# A nanobody against a DUF1904 domain-containing protein

A phenylalanine closes the chain of this DUF1904 domain-containing protein, placing an aromatic ring at its very C-terminus. The surface considered here includes that residue and is built mostly from loops.

Target sequence: MPQIKIRGINENDICKISEKMINDLVEAVKCPRDYFEIECIKSVAIRDGKIADVYPFVEVAWFDRGQEVQDIVARIITDSIRNNLDVESMDLAFTVFEKEKYYENGEHF

Starting nanobody (VHH, 125 residues): QVQLVETGGGLVQAGGSLRLSCAASGRTSRILAMAWFRQAPGTEREFVALIKWGGDTNYADSVKGRFVISRDNDKNMAYLQMNSLKSEDTAIYYCGADMIGSGDDLVTEKAYAYWGQGTQVTVSS

The predicted pose of the binder on its target:
Amino acid sequence: MPQIKIRGINENDICKISEKMINDLVEAVKCPRDYFEIECIKSVAIRDGKIADVYPFVEVAWFDRGQEVQDIVARIITDSIRNNLDVESMDLAFTVFEKEKYYENGEHF
Amino acid sequence: QVQLVETGGGLVQAGGSLRLSCAASGRTSRILAMAWFRQAPGTEREFVALIKWGGDTNYADSVKGRFVISRDNDKNMAYLQMNSLKSEDTAIYYCGADMIGSGDDLVTEKAYAYWGQGTQVTVSS
Repeated sequence: MPQIKIRGINENDICKISEKMINDLVEAVKCPRDYFEIECIKSVAIRDGKIADVYPFVEVAWFDRGQEVQDIVARIITDSIRNNLDVESMDLAFTVFEKEKYYENGEHF
Repeated sequence: QVQLVETGGGLVQAGGSLRLSCAASGRTSRILAMAWFRQAPGTEREFVALIKWGGDTNYADSVKGRFVISRDNDKNMAYLQMNSLKSEDTAIYYCGADMIGSGDDLVTEKAYAYWGQGTQVTVSS
């Protein structure tokens, strides 16, 4: 199950773009609409002993679908954020689950 | 949890047809691919057909042109229309569901997280 975790971007801004972003993801991946989950993570950056701005960062935690699909998903999310919000730069990374380490109601795959 | 229940198996003469159904219940909104596999006595479970959420299908060479897989996403059902049945189609047919894109090839049983109990298909001459 893809988990899209977003840091450093205001949740109201993500709400504005999320419907279209999910539509584009669903069309590209051919999956049910509620397959992707989006979460905005409230966080505080610490730099040299001081509170600093959080650099925009997106983590996609999922099961591996191959490099080609991964590149498409990364492009859709990045373009949705940068093209529709005033976000000059951001990082995006994937975290890949292993079946035997992922549990649903106490049972792994 | 997802539960899968197969129905529609039975005894049929060679050249005949059967339609298998697989009903999914539980957390079904996240099923991406559904597949049919079969197992004859003394053999390993072999791939028959699969269908993805978006409607794309794939078939084993041995059934291509004779079997048609379909699904109804609203009812959480998958179907296998088996035509021109042969004695070598005799097997227990199992329905599988892929709730995760594991990277495994969808023609292998490892790609499917949930399985039904199976339904017997027997083709007599």

All structures and changes in binding described here were predicted, not measured. Numbering runs sequentially along each chain, without an antibody scheme. A script chose the replacements and made them in the working design, meaning the best binder so far.

## CDR1 and the start of CDR3

Variant R30E+G101F had lower predicted affinity than the starting design and was dropped. It reversed a charge in CDR1 and put a ring in place of a CDR3 glycine. Neither binder could be placed reliably on the target, so there were no contacts to explain the loss.

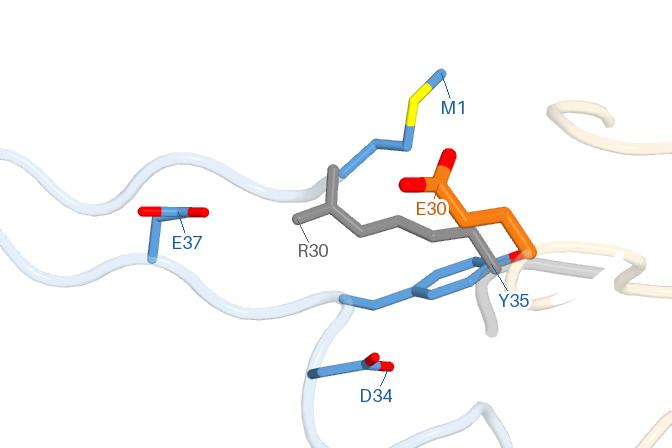
R30E is shown with the old side chain in gray, the new one in orange, and target M1, D34, Y35 and E37 in blue. Throughout, dashed lines are the polar contacts of just the one model drawn; the discussion ignores those that don't recur across predictions.

Once R30H was introduced, the nanobody was predicted to bind neither more tightly nor more weakly. Histidine is shorter than arginine and mostly neutral, but the binding mode remained unresolved. The starting sequence stayed as the working design.

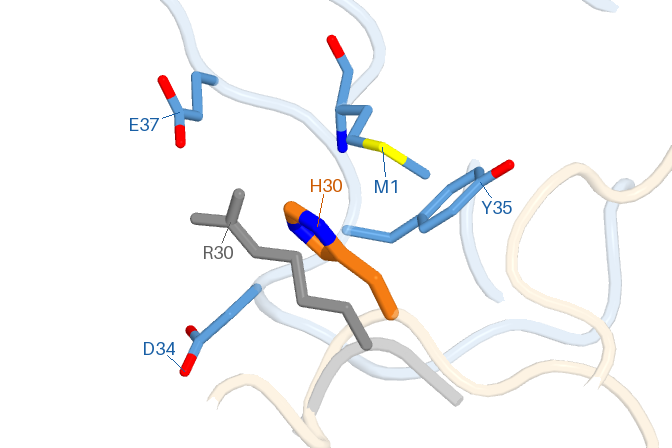
R30H is shown with target M1, D34, Y35 and E37.

My read on S29W+M99A was a probable gain in computed affinity. A credible complex appeared, with W29 in CDR1 lying against target D34 and A99 in CDR3 just grazing target M1. The indole may have supplied useful surface, or trimming the methionine may have let CDR3 settle, but the effects could not be separated. This became the working design.

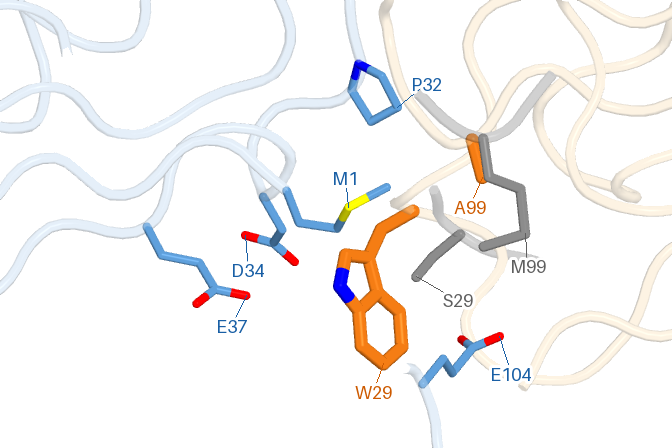
S29W+M99A is shown with target M1, P32, D34, E37 and E104.

The modelled interaction between the target and the I100F+G101Y+Y114K variant suffered. In the working design's CDR3, I100 had rested against target F63, K99 and the terminal F109, and the backbone of G101 had hydrogen-bonded to target R65. Binder Y114 had both leaned on target E104 and hydrogen-bonded to it. The variant had no dependable placement, and with so much disturbed I could not single out a cause. It was discarded.

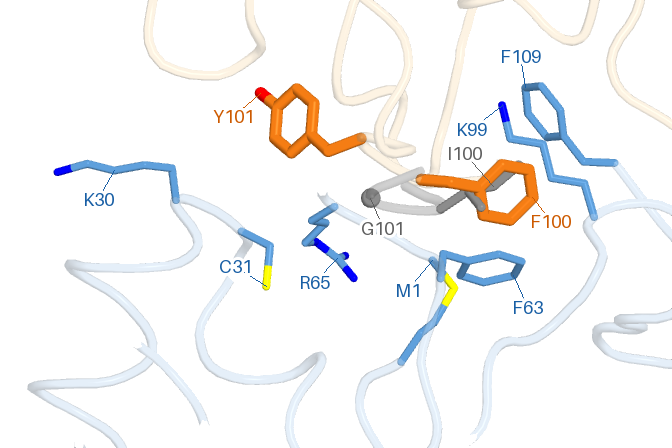
I100F and G101Y are shown with target residues including F63, R65, K99 and F109.

Next came R30L+I100T, which badly hurt predicted binding. Binder R30 had touched target M1 and formed a salt bridge with target E104, while I100 had sat against target F63, K99 and F109. The pair removed a charge from CDR1 and made a CDR3 side chain smaller and more polar. No trustworthy complex remained to show why this mattered, and the working design was unchanged.

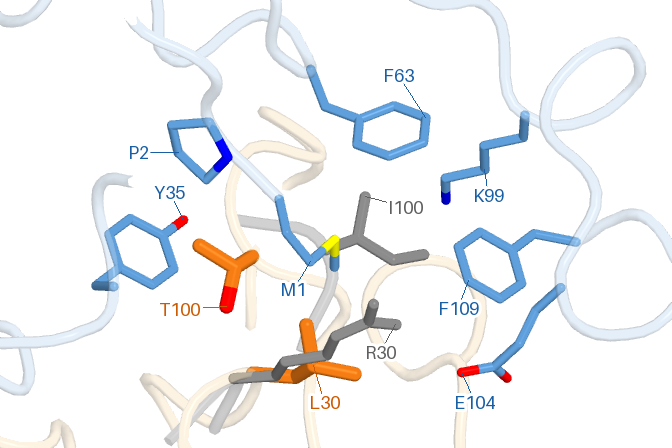
R30L+I100T is laid onto the earlier design's pose, with target residues including M1, F63, K99, E104 and F109.

## CDR2 and the middle of CDR3

Variant W53Y+G103L+A113M had higher predicted affinity and became the working design. In CDR2, Y53 covered target K30, C31 and P32 as the tryptophan had, so a smaller ring evidently sufficed. In CDR3, G103 had made a backbone-to-backbone hydrogen bond with target D64, whereas L103 lay against target R65, whose long side chain offers some nonpolar surface. M113 kept the alanine's contact with target F109, and a flexible methionine is generally a good partner for a ring.

The neighbouring backbone contacts also changed. Binder A99 gained a hydrogen bond to target Y35, and the bond to target R65 passed from G101 to I100. Any of the three replacements could have contributed to the gain.

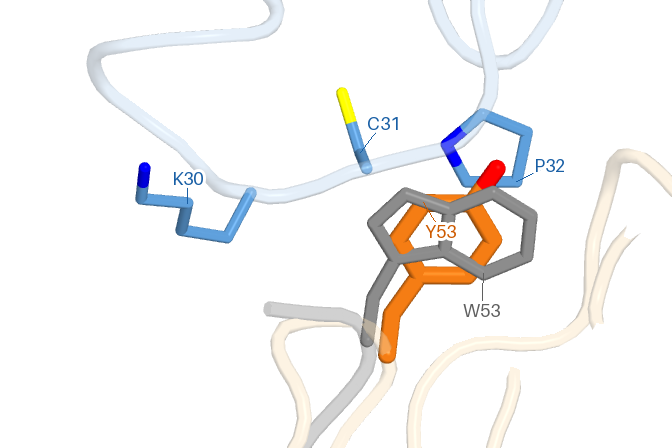
W53Y is shown with target K30, C31 and P32.

Once I100P was introduced, the nanobody became a weaker binder in the prediction. Proline still reached target F109, but it exchanged target F63 and K99 for M1 and Y35 and lost the backbone bond to target R65. Binder A99 also lost its bond to target Y35. New hydrogen bonds from binder Q1, G101 and S102, to target E104, Y35 and K99 respectively, did not compensate. Proline restricts the backbone and lacks an amide hydrogen, so I suspected it had reshaped the loop. It was not kept.

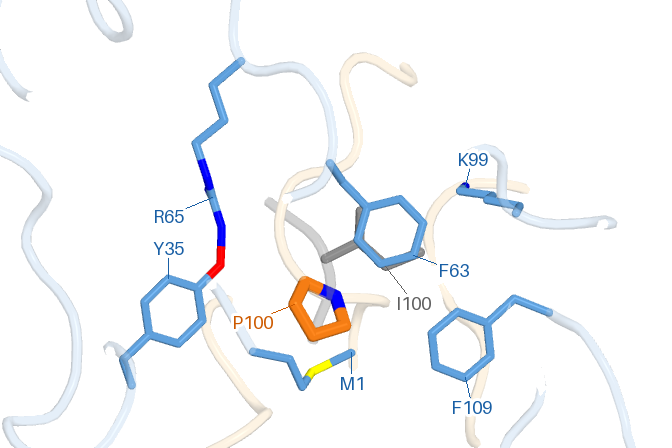
I100P is shown with target M1, Y35, F63, R65, K99 and F109.

I read I100T as a probable gain in modelled affinity. Threonine preserved the isoleucine's contacts with target F63, K99 and F109 and its backbone bond to target R65, and it added a backbone bond to target Y35. Both residues branch at the beta carbon, and the smaller one may have let the loop seat more comfortably. T100 was carried forward. The same replacement had fared very poorly alongside R30L in an earlier design, so its setting seemed to matter.

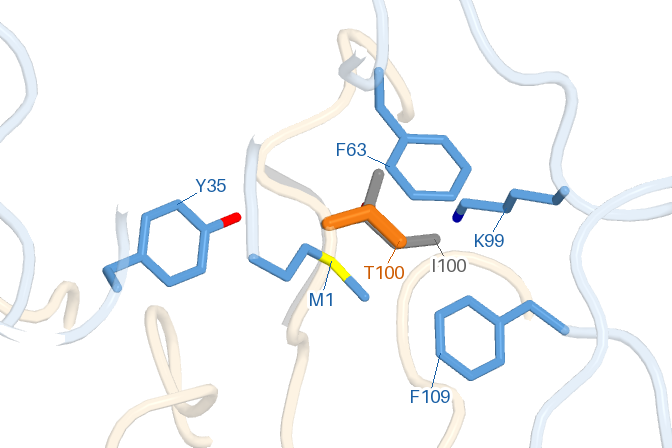
I100T is shown with target M1, Y35, F63, K99 and F109.

The predicted interaction with the T100L+D104V variant suffered greatly. L100 had the same partners and backbone bonds as the threonine. Further along CDR3, D104 had formed a salt bridge with target K99, a helix residue, and valine found no lasting contact. The lost charge pair was the obvious suspect, although leucine's different shape could also have cost something. Both replacements were dropped.

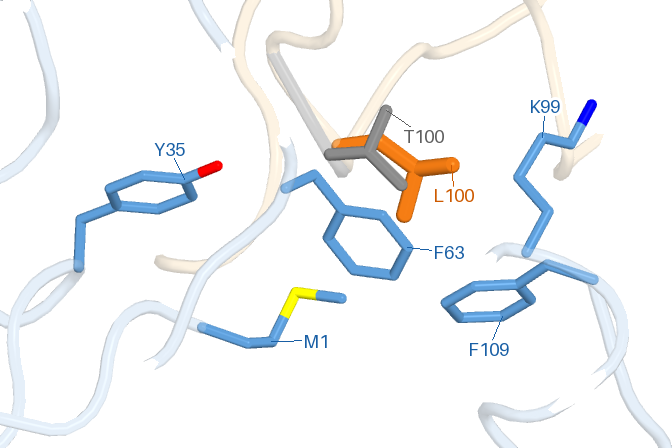
T100L is shown with target M1, Y35, F63, K99 and F109.

## Around the target's K30 to Y35 loop

That brought us to A99F+G101W, which severely hurt computed binding. The backbone of binder A99 had bonded to target Y35, and G101 had only brushed target Y35, D64 and R65. With large rings at both positions, the nanobody could no longer be positioned with confidence. This stretch of CDR3 probably ran too close to the target for so much bulk, and the small residues stayed.

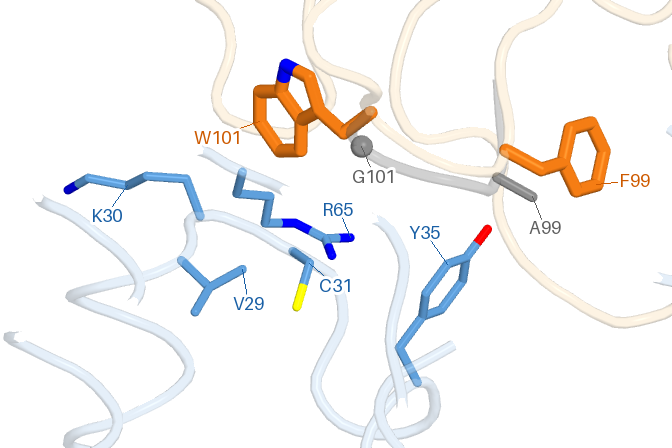
A99F+G101W is shown with target V29, K30, C31, Y35 and R65.

Variant L32Y+Y53K+S102L had far lower predicted affinity than the working design and was set aside. L32 in CDR1 had nestled against target C31 and Y35, Y53 had covered target K30 through P32, and S102 in CDR3 had skimmed target F63, D64 and K99. The variant gave no reliable structure. Trading a ring for a positive charge near target K30 was one plausible cause, and crowding at binder position 32 or 102 was another.

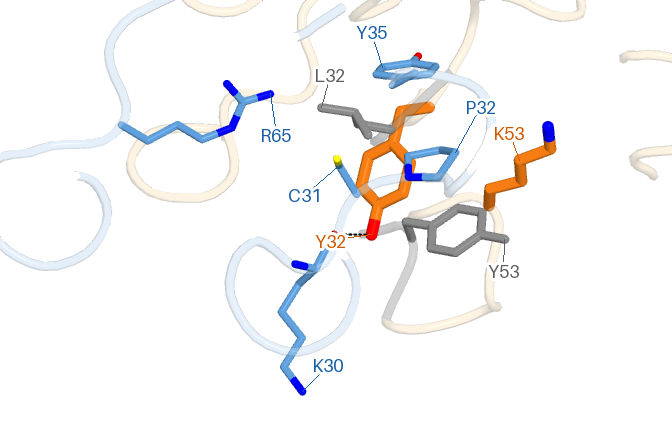
L32Y and Y53K are shown with target K30, C31, P32, Y35 and R65.

Once T100Y+S102P was introduced, the nanobody was expected to bind much more weakly. Y100 touched only target F63, giving up target K99 and F109 and the backbone bonds to target Y35 and R65. P102 did not sustain even the serine's light contacts. Binder A99 lost its bond to target Y35, and L103 came away from target D64 and R65. A bulky ring and a rigid proline together appeared to have displaced the loop, and neither was kept.

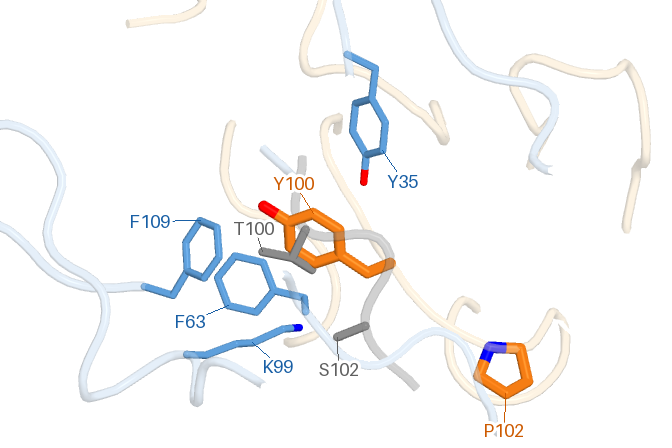
T100Y+S102P is shown with the old binder laid onto the new pose, beside target Y35, F63, K99 and F109.

My read on L32V+Y53F was probably no real difference in predicted affinity. V32 still met target C31 and Y35, and F53 still covered target K30, C31 and P32. This suggested that the patch accepted a smaller aliphatic residue and had little need for the tyrosine hydroxyl. The working design retained L32 and Y53.

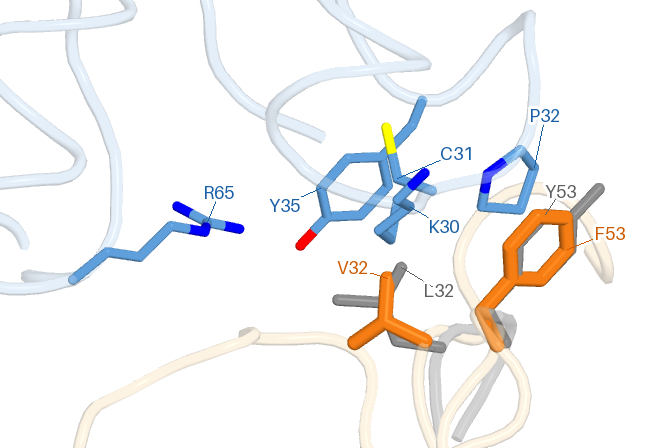
L32V+Y53F is shown with target K30, C31, P32, Y35 and R65.

## The target's chain ends and neighbouring loops

The modelled interaction with the Y114K variant suffered heavily. The tyrosine, at the end of CDR3, had lain against target E104 and hydrogen-bonded to it. Lysine might seem a natural partner for a glutamate, yet this replacement alone left the complex without a well-defined arrangement. I inferred that charge could not substitute for the ring's shape or the position of its hydroxyl. Y114 stayed.

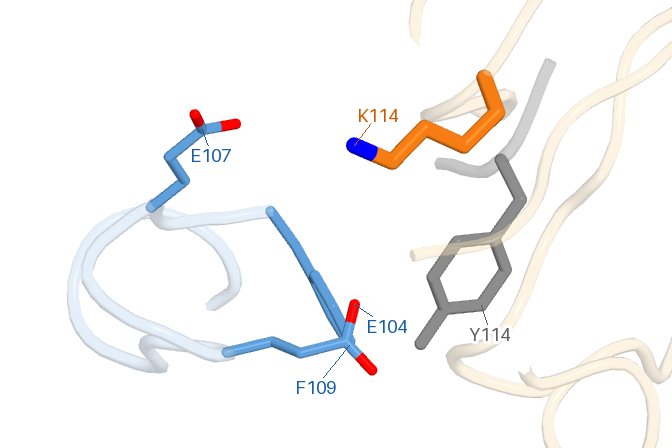
Y114K is shown with target E104, E107 and F109.

Then there was T100F, which hurt predicted binding. F100 kept the backbone bonds to target Y35 and R65 and the contacts with target F63 and F109. It lost target K99 but reached target M1 and Y102, while binder Y114 gained contact with target F109. These contacts did not readily explain the loss, though the result fitted a preference for a compact side chain here. Threonine remained.

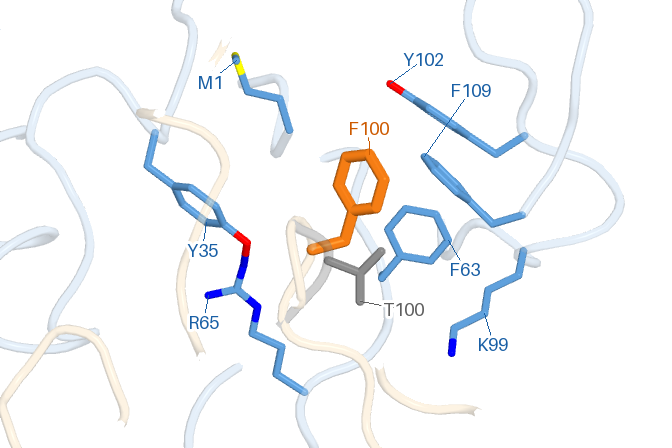
T100F is shown with target M1, Y35, F63, R65, K99, Y102 and F109.

Variant R30L+Y53F had higher predicted affinity and became the working design. L30 gave up the arginine's salt bridge with target E104, kept its contact with target M1 and added target Y35, both suitable neighbours for a nonpolar side chain. F53 covered target K30, C31 and P32 as before, and binder L103 picked up target G66.

Since Y53F had been part of a neutral variant, it was tempting to credit the leucine, but neither replacement was tested alone. The design now held both L30 and T100, the pair that had done so badly before W53Y+G103L+A113M and Y53F. Their value apparently depended on the rest of the interface.

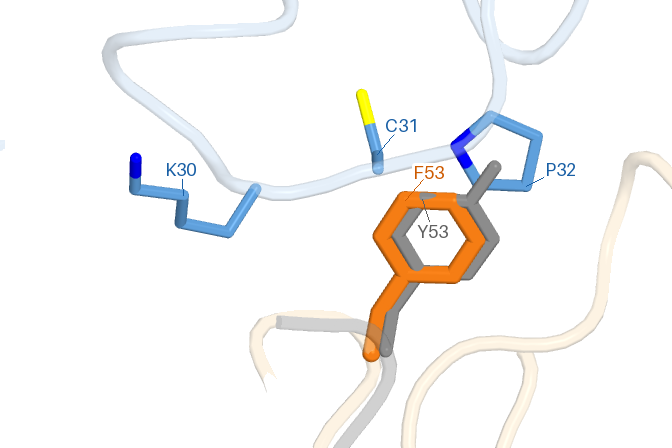
Y53F is shown with target K30, C31 and P32.

## The whole interface

That last variant was the best overall, with far better predicted binding than the start. It carried S29W+R30L+W53F+M99A+I100T+G103L+A113M.

Final sequence: QVQLVETGGGLVQAGGSLRLSCAASGRTWLILAMAWFRQAPGTEREFVALIKFGGDTNYADSVKGRFVISRDNDKNMAYLQMNSLKSEDTAIYYCGADATGSLDDLVTEKAYMYWGQGTQVTVSS

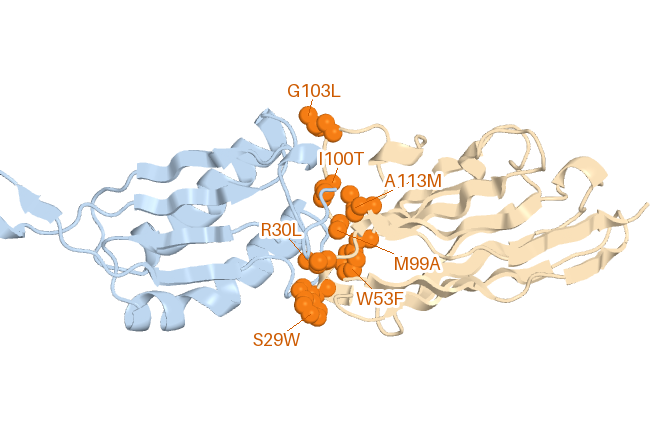
The final complex is shown with the target in pale blue, the binder in pale orange, and the side chains that differ from the start as orange spheres.

The predictions favored a binder whose CDR3 carried most of the interface through a mixture of backbone and side-chain contacts. A small A99 and a compact, beta-branched T100 presented their backbone to target Y35, with T100 also bonding to target R65 and fitting against target F63, K99 and F109. A leucine at binder position 103 lay along target D64 to G66. Target K99 was held by the acidic D104, with hydrogen bonds from binder S102 and the backbone of binder K110. The nonpolar M113 met target F109, while target E104 was engaged by the ring and hydrogen bond of Y114, helped by binder Q1 and a salt bridge from binder R27.

In CDR1 and CDR2, the favored side chains were largely nonpolar: tryptophan at 29 against target D34, leucine at 30 against target M1 and Y35, leucine or valine at 32 against target C31 and Y35, and an aromatic ring at 53 over target K30 to P32.

The clearest things to avoid in the binder were proline or phenylalanine at 100 and lysine at 114, each of which lowered predicted binding on its own. On the less direct evidence of combined replacements, the predictions also disfavored large rings at 99 and 101, leucine or proline at 102, lysine at 53, and loss of the acid at 104.